# Designing a minibinder for a flavodoxin-like fold protein

The target is a flavodoxin-like fold domain-containing protein from Bacteroidota.

Target sequence: MKTLIVLAHPNYGASVSNKALLEAFKEGEVIVHDLGAAFKDGKFDVAAEQKLLEAHDRVIFQYPTYWFNVPTLLKQYLDEVFAHGWAYGGGGEALKGKEFAVVTTVGQPVTNYCKEILGFTIEEIVLPMKATISYVKGKFIGLVCLGRDKTLQAFIPDELSRAKEAYRRLAL

Starting binder: DLYGKIDARTPEGREIIRMLVRAIRKEGRDAAAAAGRNPSDDVIRRHIKRSLKARYGVDAESPAFRPAVERALNE

Predicted starting complex, target first:
Amino acid sequence: MKTLIVLAHPNYGASVSNKALLEAFKEGEVIVHDLGAAFKDGKFDVAAEQKLLEAHDRVIFQYPTYWFNVPTLLKQYLDEVFAHGWAYGGGGEALKGKEFAVVTTVGQPVTNYCKEILGFTIEEIVLPMKATISYVKGKFIGLVCLGRDKTLQAFIPDELSRAKEAYRRLAL
Amino acid sequence: DLYGKIDARTPEGREIIRMLVRAIRKEGRDAAAAAGRNPSDDVIRRHIKRSLKARYGVDAESPAFRPAVERALNE
Repeated sequence: MKTLIVLAHPNYGASVSNKALLEAFKEGEVIVHDLGAAFKDGKFDVAAEQKLLEAHDRVIFQYPTYWFNVPTLLKQYLDEVFAHGWAYGGGGEALKGKEFAVVTTVGQPVTNYCKEILGFTIEEIVLPMKATISYVKGKFIGLVCLGRDKTLQAFIPDELSRAKEAYRRLAL
Repeated sequence: DLYGKIDARTPEGREIIRMLVRAIRKEGRDAAAAAGRNPSDDVIRRHIKRSLKARYGVDAESPAFRPAVERALNE
């Protein structure tokens, strides 16, 4: 099993939550592909990105939730790399049967994301990603979300440890 | 970890449960209000129970925690 983590954080160096999630892994257990580093001159090298995806059995998108959606960086990656004739359309089946997961972060406790409190769930927030994966005939294998205690500006201990353990199960 | 093992049989454990219930109630009502919602007390009580379990491993439906959690919820 070869797992690629596509890390789509526009400012990863400043991210507490996304760094904490990657601490679930020891050196060499996964390959982390930093989209911030791969994005050059306003675009991605589509052929290189497609080859990287083809080389892995499992792809995990890791990103902060921005305005209840993916960051612009990940959206542009999908728009450019999941191309007609490769990912879909015109006989494009390069991602068929490939396993995909979503790992995302939010700025408040995960339990607030329910109908009664915030009005929607994390599952609903990631539906566009799940639909994308389904359309390219990939297999969605799971979702991990890490929140924060906004008042304490800290992780909720059980939430962090469970998120890291769930991430290990998705990736390894 | 300050919350790693809460023991409802001790006064200290029960006080931690009281503090968590109060904090989750306020935080939950503040989050709902920011989203333009005013959930009922019953909804908030269920939210507190779910949060205690998910965040701190405090299962409000277990015999070990139920009396302490219900007491805190009724304050």

All structures and mutation effects here come from computational prediction, not measurement.

## Around target Thr111 and Asn112

Would Ala32Met + His47Tyr + Ala54Gln hurt binding? Binder Ala32 and His47 touch target Ile117, His47 also meets target Thr111 and hydrogen-bonds to Asn112, and binder Ala54's backbone bonds to target Arg162.

Prediction: Yes, it is expected to hurt badly. No reliable complex emerges, so contacts cannot show which mutation is responsible.

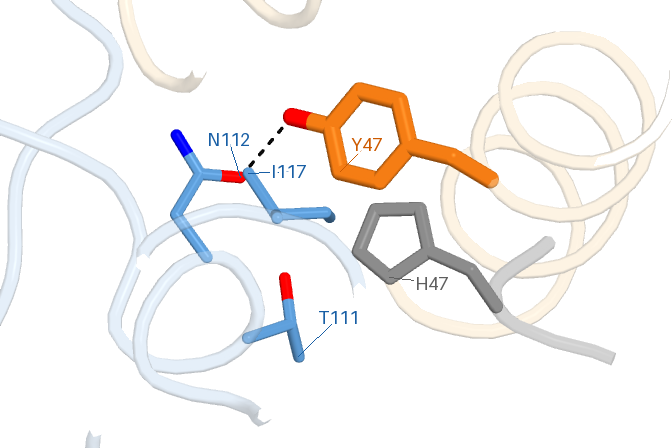
His47Tyr beside target Thr111, Asn112 and Ile117, with the old side chain gray, the new one orange and target residues blue. Throughout, dashed lines are the polar contacts of just the one model drawn; some don't hold up in repeat predictions, and the text doesn't count them.

Does Tyr3Phe + Ala32Ser + Ala35Arg + Arg55Phe strengthen or weaken binding? Binder Tyr3 grazes target Pro157, while Ala32 and Ala35 touch target Ile117 and Leu118. Binder Arg55 lies against target Pro109 and Ile156 and hydrogen-bonds to Thr111 and Asn112.

Prediction: Modelled binding weakens greatly, with no dependable placement. Phenylalanine cannot make arginine's hydrogen bonds, which may contribute.

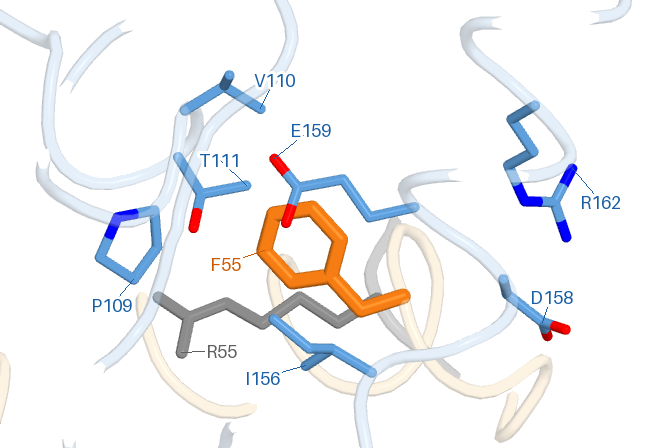
Arg55Phe near target Pro109, Thr111, Ile156 and Arg162.

Does Ala35Met + Pro39Val + His47Gln give the target a stronger partner? Binder Ala35 touches target Leu118, Pro39 skims target Glu116 and Ile117, and His47 bonds to target Asn112.

Prediction: Yes, a stronger predicted partner, and it becomes the incumbent, the design that subsequent variants build on. Binder Met35 reaches target Phe120 as well as Leu118, while Gln47 keeps the Asn112 bond and adds one to target Thr111's backbone. Binder Arg37 gains bonds to the target backbone at Lys115 and Ile117. Fuller hydrophobic packing and added hydrogen bonding may both help.

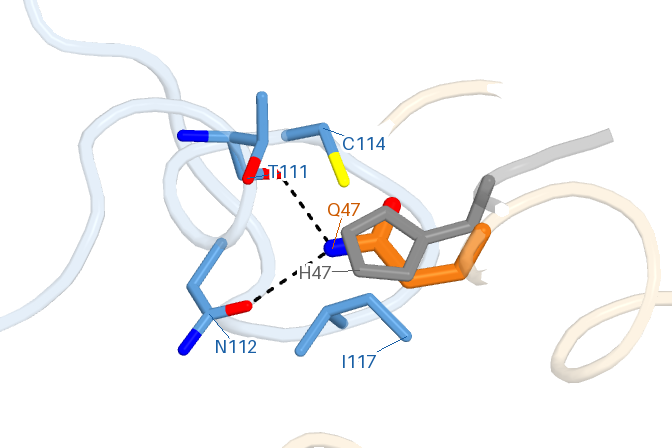
His47Gln with target Thr111, Asn112, Cys114 and Ile117.

## From target Leu118 to Arg162

What verdict does Tyr3Arg + Met19Trp + Ile24Leu earn? Binder Tyr3 rests on target Pro157, while Met19 and Ile24 have no consistent target contact.

Prediction: Neutral; computed binding is about flat, and the incumbent stays. Binder Arg3 forms a salt bridge with target Asp158 but approaches the like-charged Arg162. Hydrogen bonds from binder Ser51, Ala54 and Arg55 are lost, perhaps offsetting the bridge.

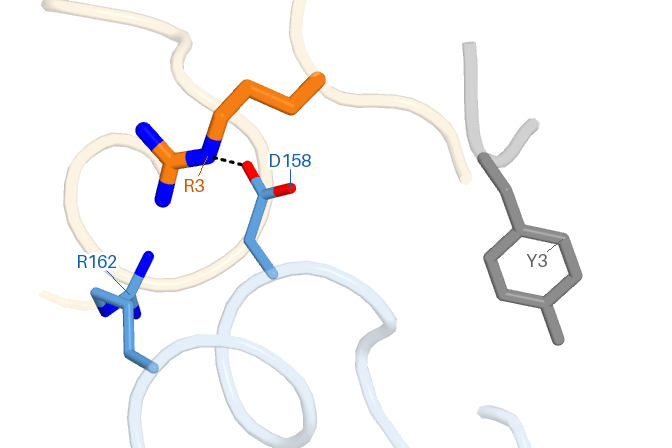
Tyr3Arg near target Asp158 and Arg162, with the old binder overlaid on the new pose.

Would Ala23Glu + Met35Glu + Ala54Ser hurt binding? Binder Ala23 brushes target Thr151, Met35 covers target Leu118 and Phe120, and Ala54's backbone bonds to target Arg162.

Prediction: Yes, it is predicted to hurt severely, leaving no credible pose. A plausible cause is placing charged glutamate against a hydrophobic patch.

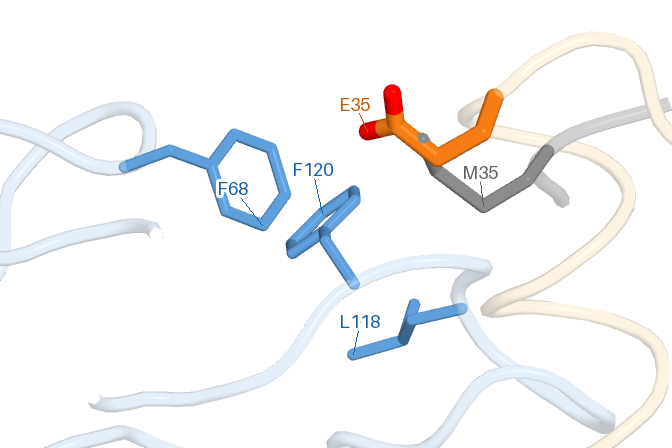
Met35Glu beside target Phe68, Leu118 and Phe120.

Does Glu27Ser + Ala31Gly + Arg55Tyr strengthen or weaken binding? Binder Glu27 and Arg55 both touch target Pro109 and bond to Asn112, with Arg55 also bonding to target Thr111. Binder Ala31 makes only glancing contacts.

Prediction: It is expected to weaken binding sharply. Binder Ser27 bonds to target Asp149, and Tyr55 lies against target Val110, Thr111 and Arg162. However, binder Gln47 and Ser51 lose their bonds to target Asn112 and Thr111. That disturbed network, and glycine's tendency to loosen helices, may explain the drop.

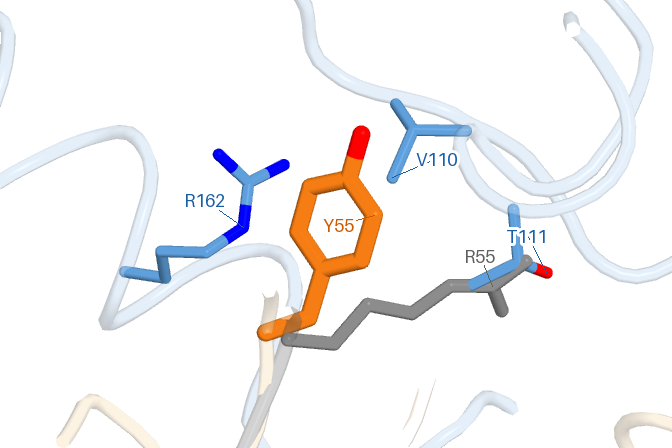
Arg55Tyr with target Val110, Thr111 and Arg162, the old binder overlaid on the new pose.

## Target Leu152 and Phe155

Does Tyr3Arg + Met19Trp + Tyr56Met make a stronger partner than the incumbent? Binder Tyr3 and Tyr56 touch target Pro157 and Ile156 respectively, while binder Met19 has no regular contact.

Prediction: Yes, it is modelled as stronger and becomes the incumbent. Binder Trp19, Met56 and Leu2 gather on target Phe155, while Met56 and Ile24 meet target Leu152. The first two mutations brought no gain alongside Ile24Leu, so flexible Met56 may be what lets this hydrophobic cluster form.

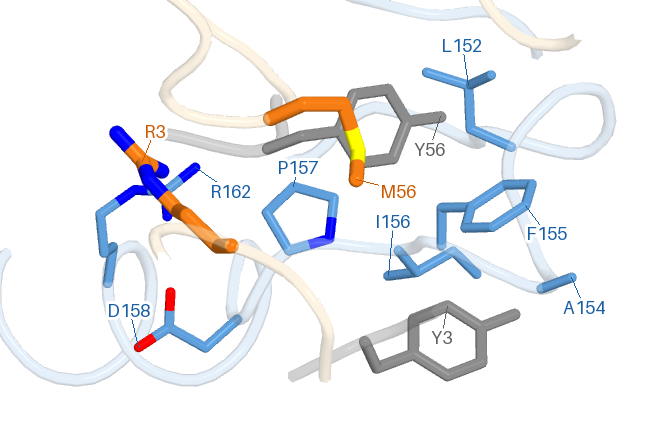
Tyr56Met and Tyr3Arg near target Leu152, Phe155, Ile156, Pro157 and Arg162.

What is the verdict on Trp19Met + Met35Ala + Met56Tyr? Binder Trp19 and Met56 share target Phe155, and binder Met35 now spans target Phe68, Leu118 and Phe120.

Prediction: Unfavourable; computed binding falls steeply, and no trustworthy pose remains. Restoring these starting residues probably strips packing from both hydrophobic patches.

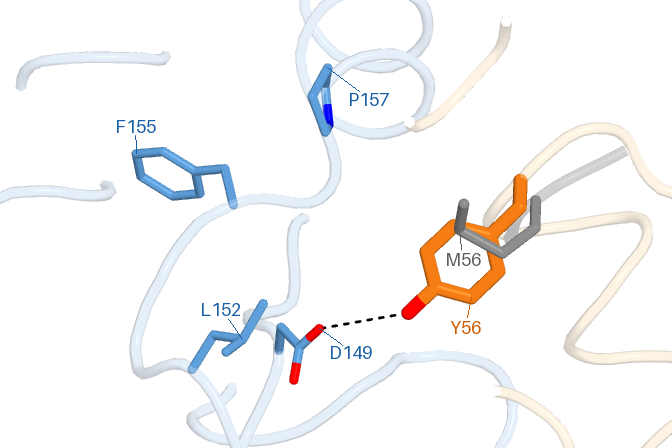
Met56Tyr beside target Asp149, Leu152, Phe155 and Pro157.

Would Lys5Arg + Ile24Leu + Ile44Leu + Val58Leu hurt binding? Binder Ile24 touches target Leu152 and Ile44 grazes target Ile117. Binder Lys5 and Val58 lack lasting target contacts.

Prediction: No, it is expected to help, and this variant becomes the incumbent. The mutated positions keep their contacts, but binder Arg46 gains a salt bridge with target Glu116, and Arg55 regains its bond to target Thr111. Subtle helix repacking is possible, though the contacts single out no mutation.

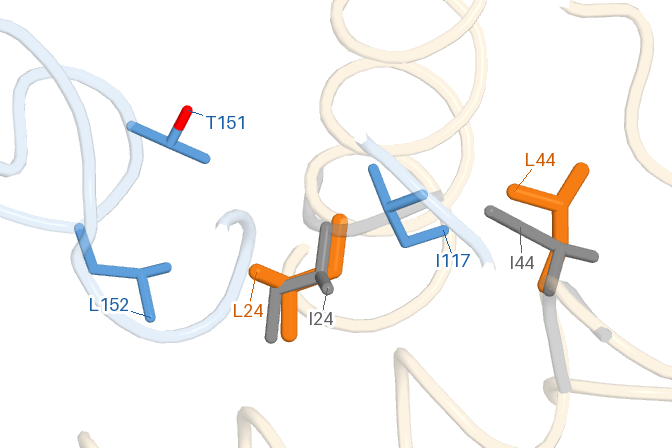
Ile24Leu and Ile44Leu with target Ile117, Thr151 and Leu152.

Does Trp19Gln + Arg50Glu + Met56Ser strengthen or weaken binding? Binder Trp19 and Met56 cover target Phe155, Met56 also meets target Leu152, and Arg50 skims target Thr111 and Cys114.

Prediction: Modelled binding is far weaker. Binder Gln19 and Glu50 hold no steady contact, and Ser56 only brushes target Ile156. Polar side chains probably suit the hydrophobic patch poorly. The bridge to target Glu116 and binder Gln47's bond to Asn112 also disappear.

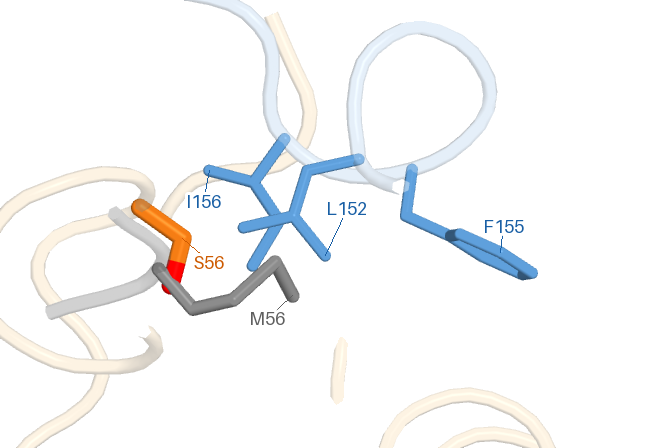
Met56Ser near target Leu152, Phe155 and Ile156.

## The target stretch from Pro109 to Phe120

Does Leu24Ile + Arg46Lys + Gln47Trp give the target a stronger partner? Binder Leu24 touches target Leu152, Arg46 pairs with target Glu116, and Gln47 bonds to target Thr111 and Asn112.

Prediction: No, a roughly equivalent predicted partner, so the incumbent stays. Binder Trp47 retains the bond to target Thr111's backbone and lies against Thr111, Asn112 and Ile117, so a large ring can fit. Binder Lys46 loses the salt bridge, perhaps compensated by one between binder Arg3 and target Asp158.

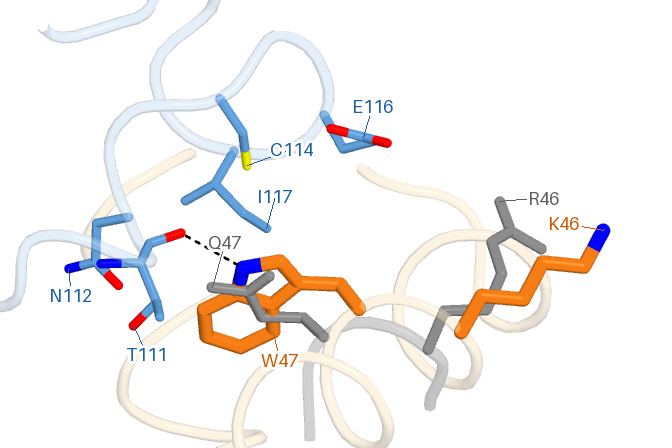
Gln47Trp and Arg46Lys with target Thr111, Asn112, Glu116 and Ile117.

What verdict fits Leu2Val + Ala31Tyr + Val43His + Arg55His? Binder Leu2 touches target Phe155, Val43 meets target Glu116, and Ala31 grazes the target around Asn112. Binder Arg55 bonds to target Thr111 and now forms a salt bridge with Asp149.

Prediction: Unfavourable; expected binding drops greatly, without a reliable complex. Histidine probably lacks the reach and charge to replace arginine, and binder Tyr31 may crowd the interface.

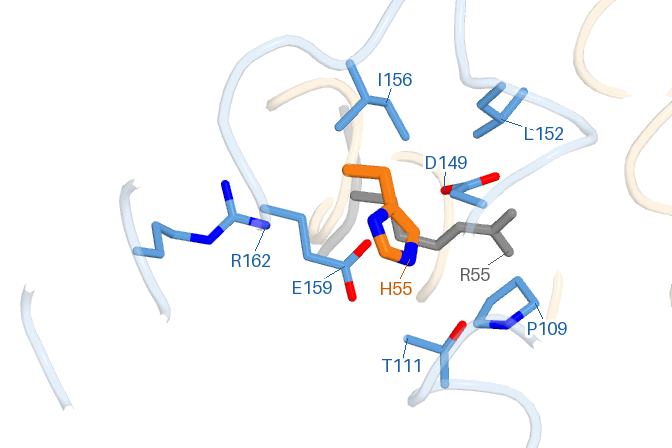
Arg55His near target Pro109, Thr111, Asp149 and Leu152, with the variant overlaid on the earlier pose.

Would Ala32His + Arg46Leu + Gln47Ala hurt binding? Binder Ala32 touches target Ile117, Arg46 pairs with target Glu116, and Gln47 bonds to target Thr111 and Asn112.

Prediction: Yes, the computed loss is large, and the binder has no convincing placement. Leucine and alanine cannot supply those polar interactions, and histidine may be too bulky at position 32.

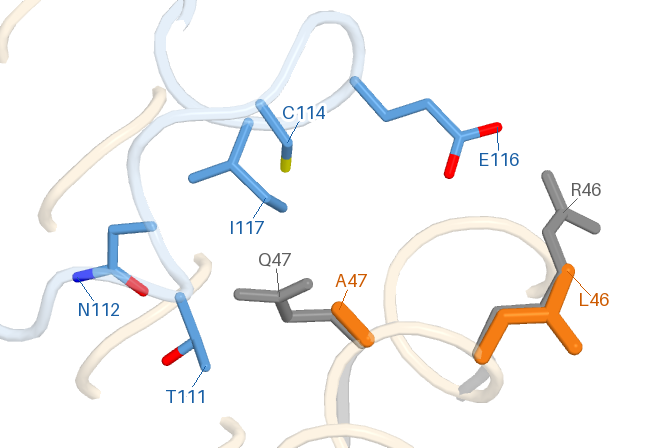
Gln47Ala and Arg46Leu near target Thr111, Asn112 and Glu116, with the variant overlaid on the earlier pose.

Does Leu2Trp + Trp19Leu + Gln47Leu + Arg55Ile strengthen or weaken binding? Binder Leu2 and Trp19 touch target Phe155, while binder Gln47 and Arg55 both bond to target Thr111.

Prediction: It is predicted to weaken binding greatly. The binder shifts, putting its Trp2 on target Pro157, Leu47 on target Cys114 and Ile117, and Ile55 on target Ile156, while its Leu19 finds no stable partner. These contacts apparently cannot replace the lost polar bonds and the packing around target Phe155.

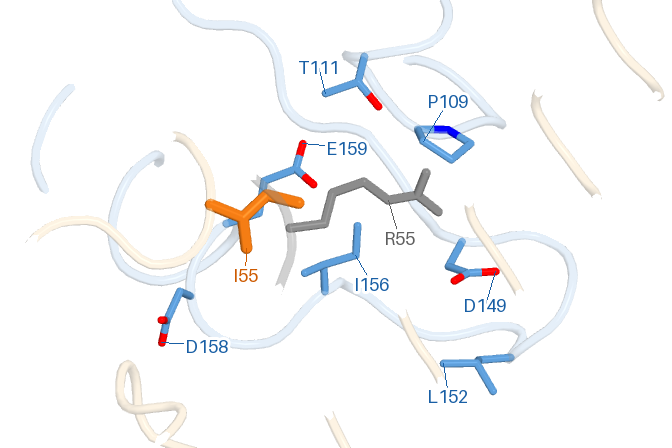
Arg55Ile with target Pro109, Thr111, Asp149, Leu152 and Ile156.

Does Ala23Gln + Met35Ile + Arg37Leu make a stronger partner? Binder Ala23 grazes target Thr151, Met35 covers target Phe68, Leu118 and Phe120, and Arg37 bonds to the target backbone at Lys115 and Ile117.

Prediction: No, it is modelled as far weaker, with no dependable pose. Leucine's side chain cannot donate hydrogen bonds, and branched isoleucine may lack methionine's reach.

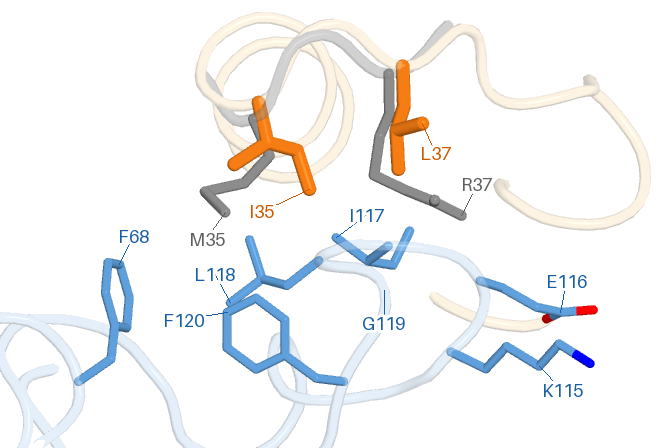
Arg37Leu and Met35Ile near target Phe68, Lys115, Ile117, Leu118 and Phe120, with the variant overlaid on the earlier pose.

## The whole interface

The best design carries Tyr3Arg + Lys5Arg + Met19Trp + Ile24Leu + Ala35Met + Pro39Val + Ile44Leu + His47Gln + Tyr56Met + Val58Leu. It has a confidently modelled interface and is predicted to bind far better than the starting binder.

Final binder: DLRGRIDARTPEGREIIRWLVRALRKEGRDAAAAMGRNVSDDVLRRQIKRSLKARMGLDAESPAFRPAVERALNE

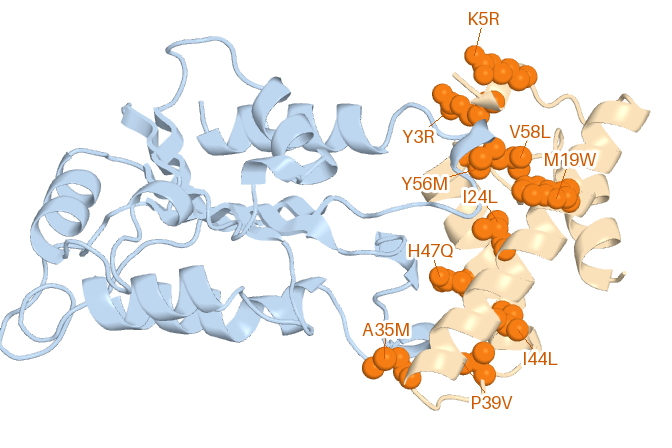
The final complex, with the target pale blue, the binder pale orange and side chains that differ from the start as orange spheres.

The predictions favour covering two hydrophobic patches. Binder Leu2, Ile16, Trp19, Leu20, Leu24 and Met56 surround target Leu152 and Phe155, while long, flexible Met35 spans target Phe68, Leu118 and Phe120.

They also favour well-placed hydrogen-bond donors. Binder Arg55 serves target Thr111 and Asp149, and Arg37 serves the target backbone at Lys115 and Ile117. Glutamine at binder position 47 reaches target Thr111 and Asn112, and tryptophan appears tolerated there. Binder Arg46's bridge to target Glu116 seems replaceable.

The predictions argue against charged or shorter residues at binder position 35, polar ones at 19 and 56, aliphatic ones or tyrosine at 47, bulk at 31 and 32, and replacing Arg37 or Arg55. Because every variant combines mutations, each of these preferences remains an inference.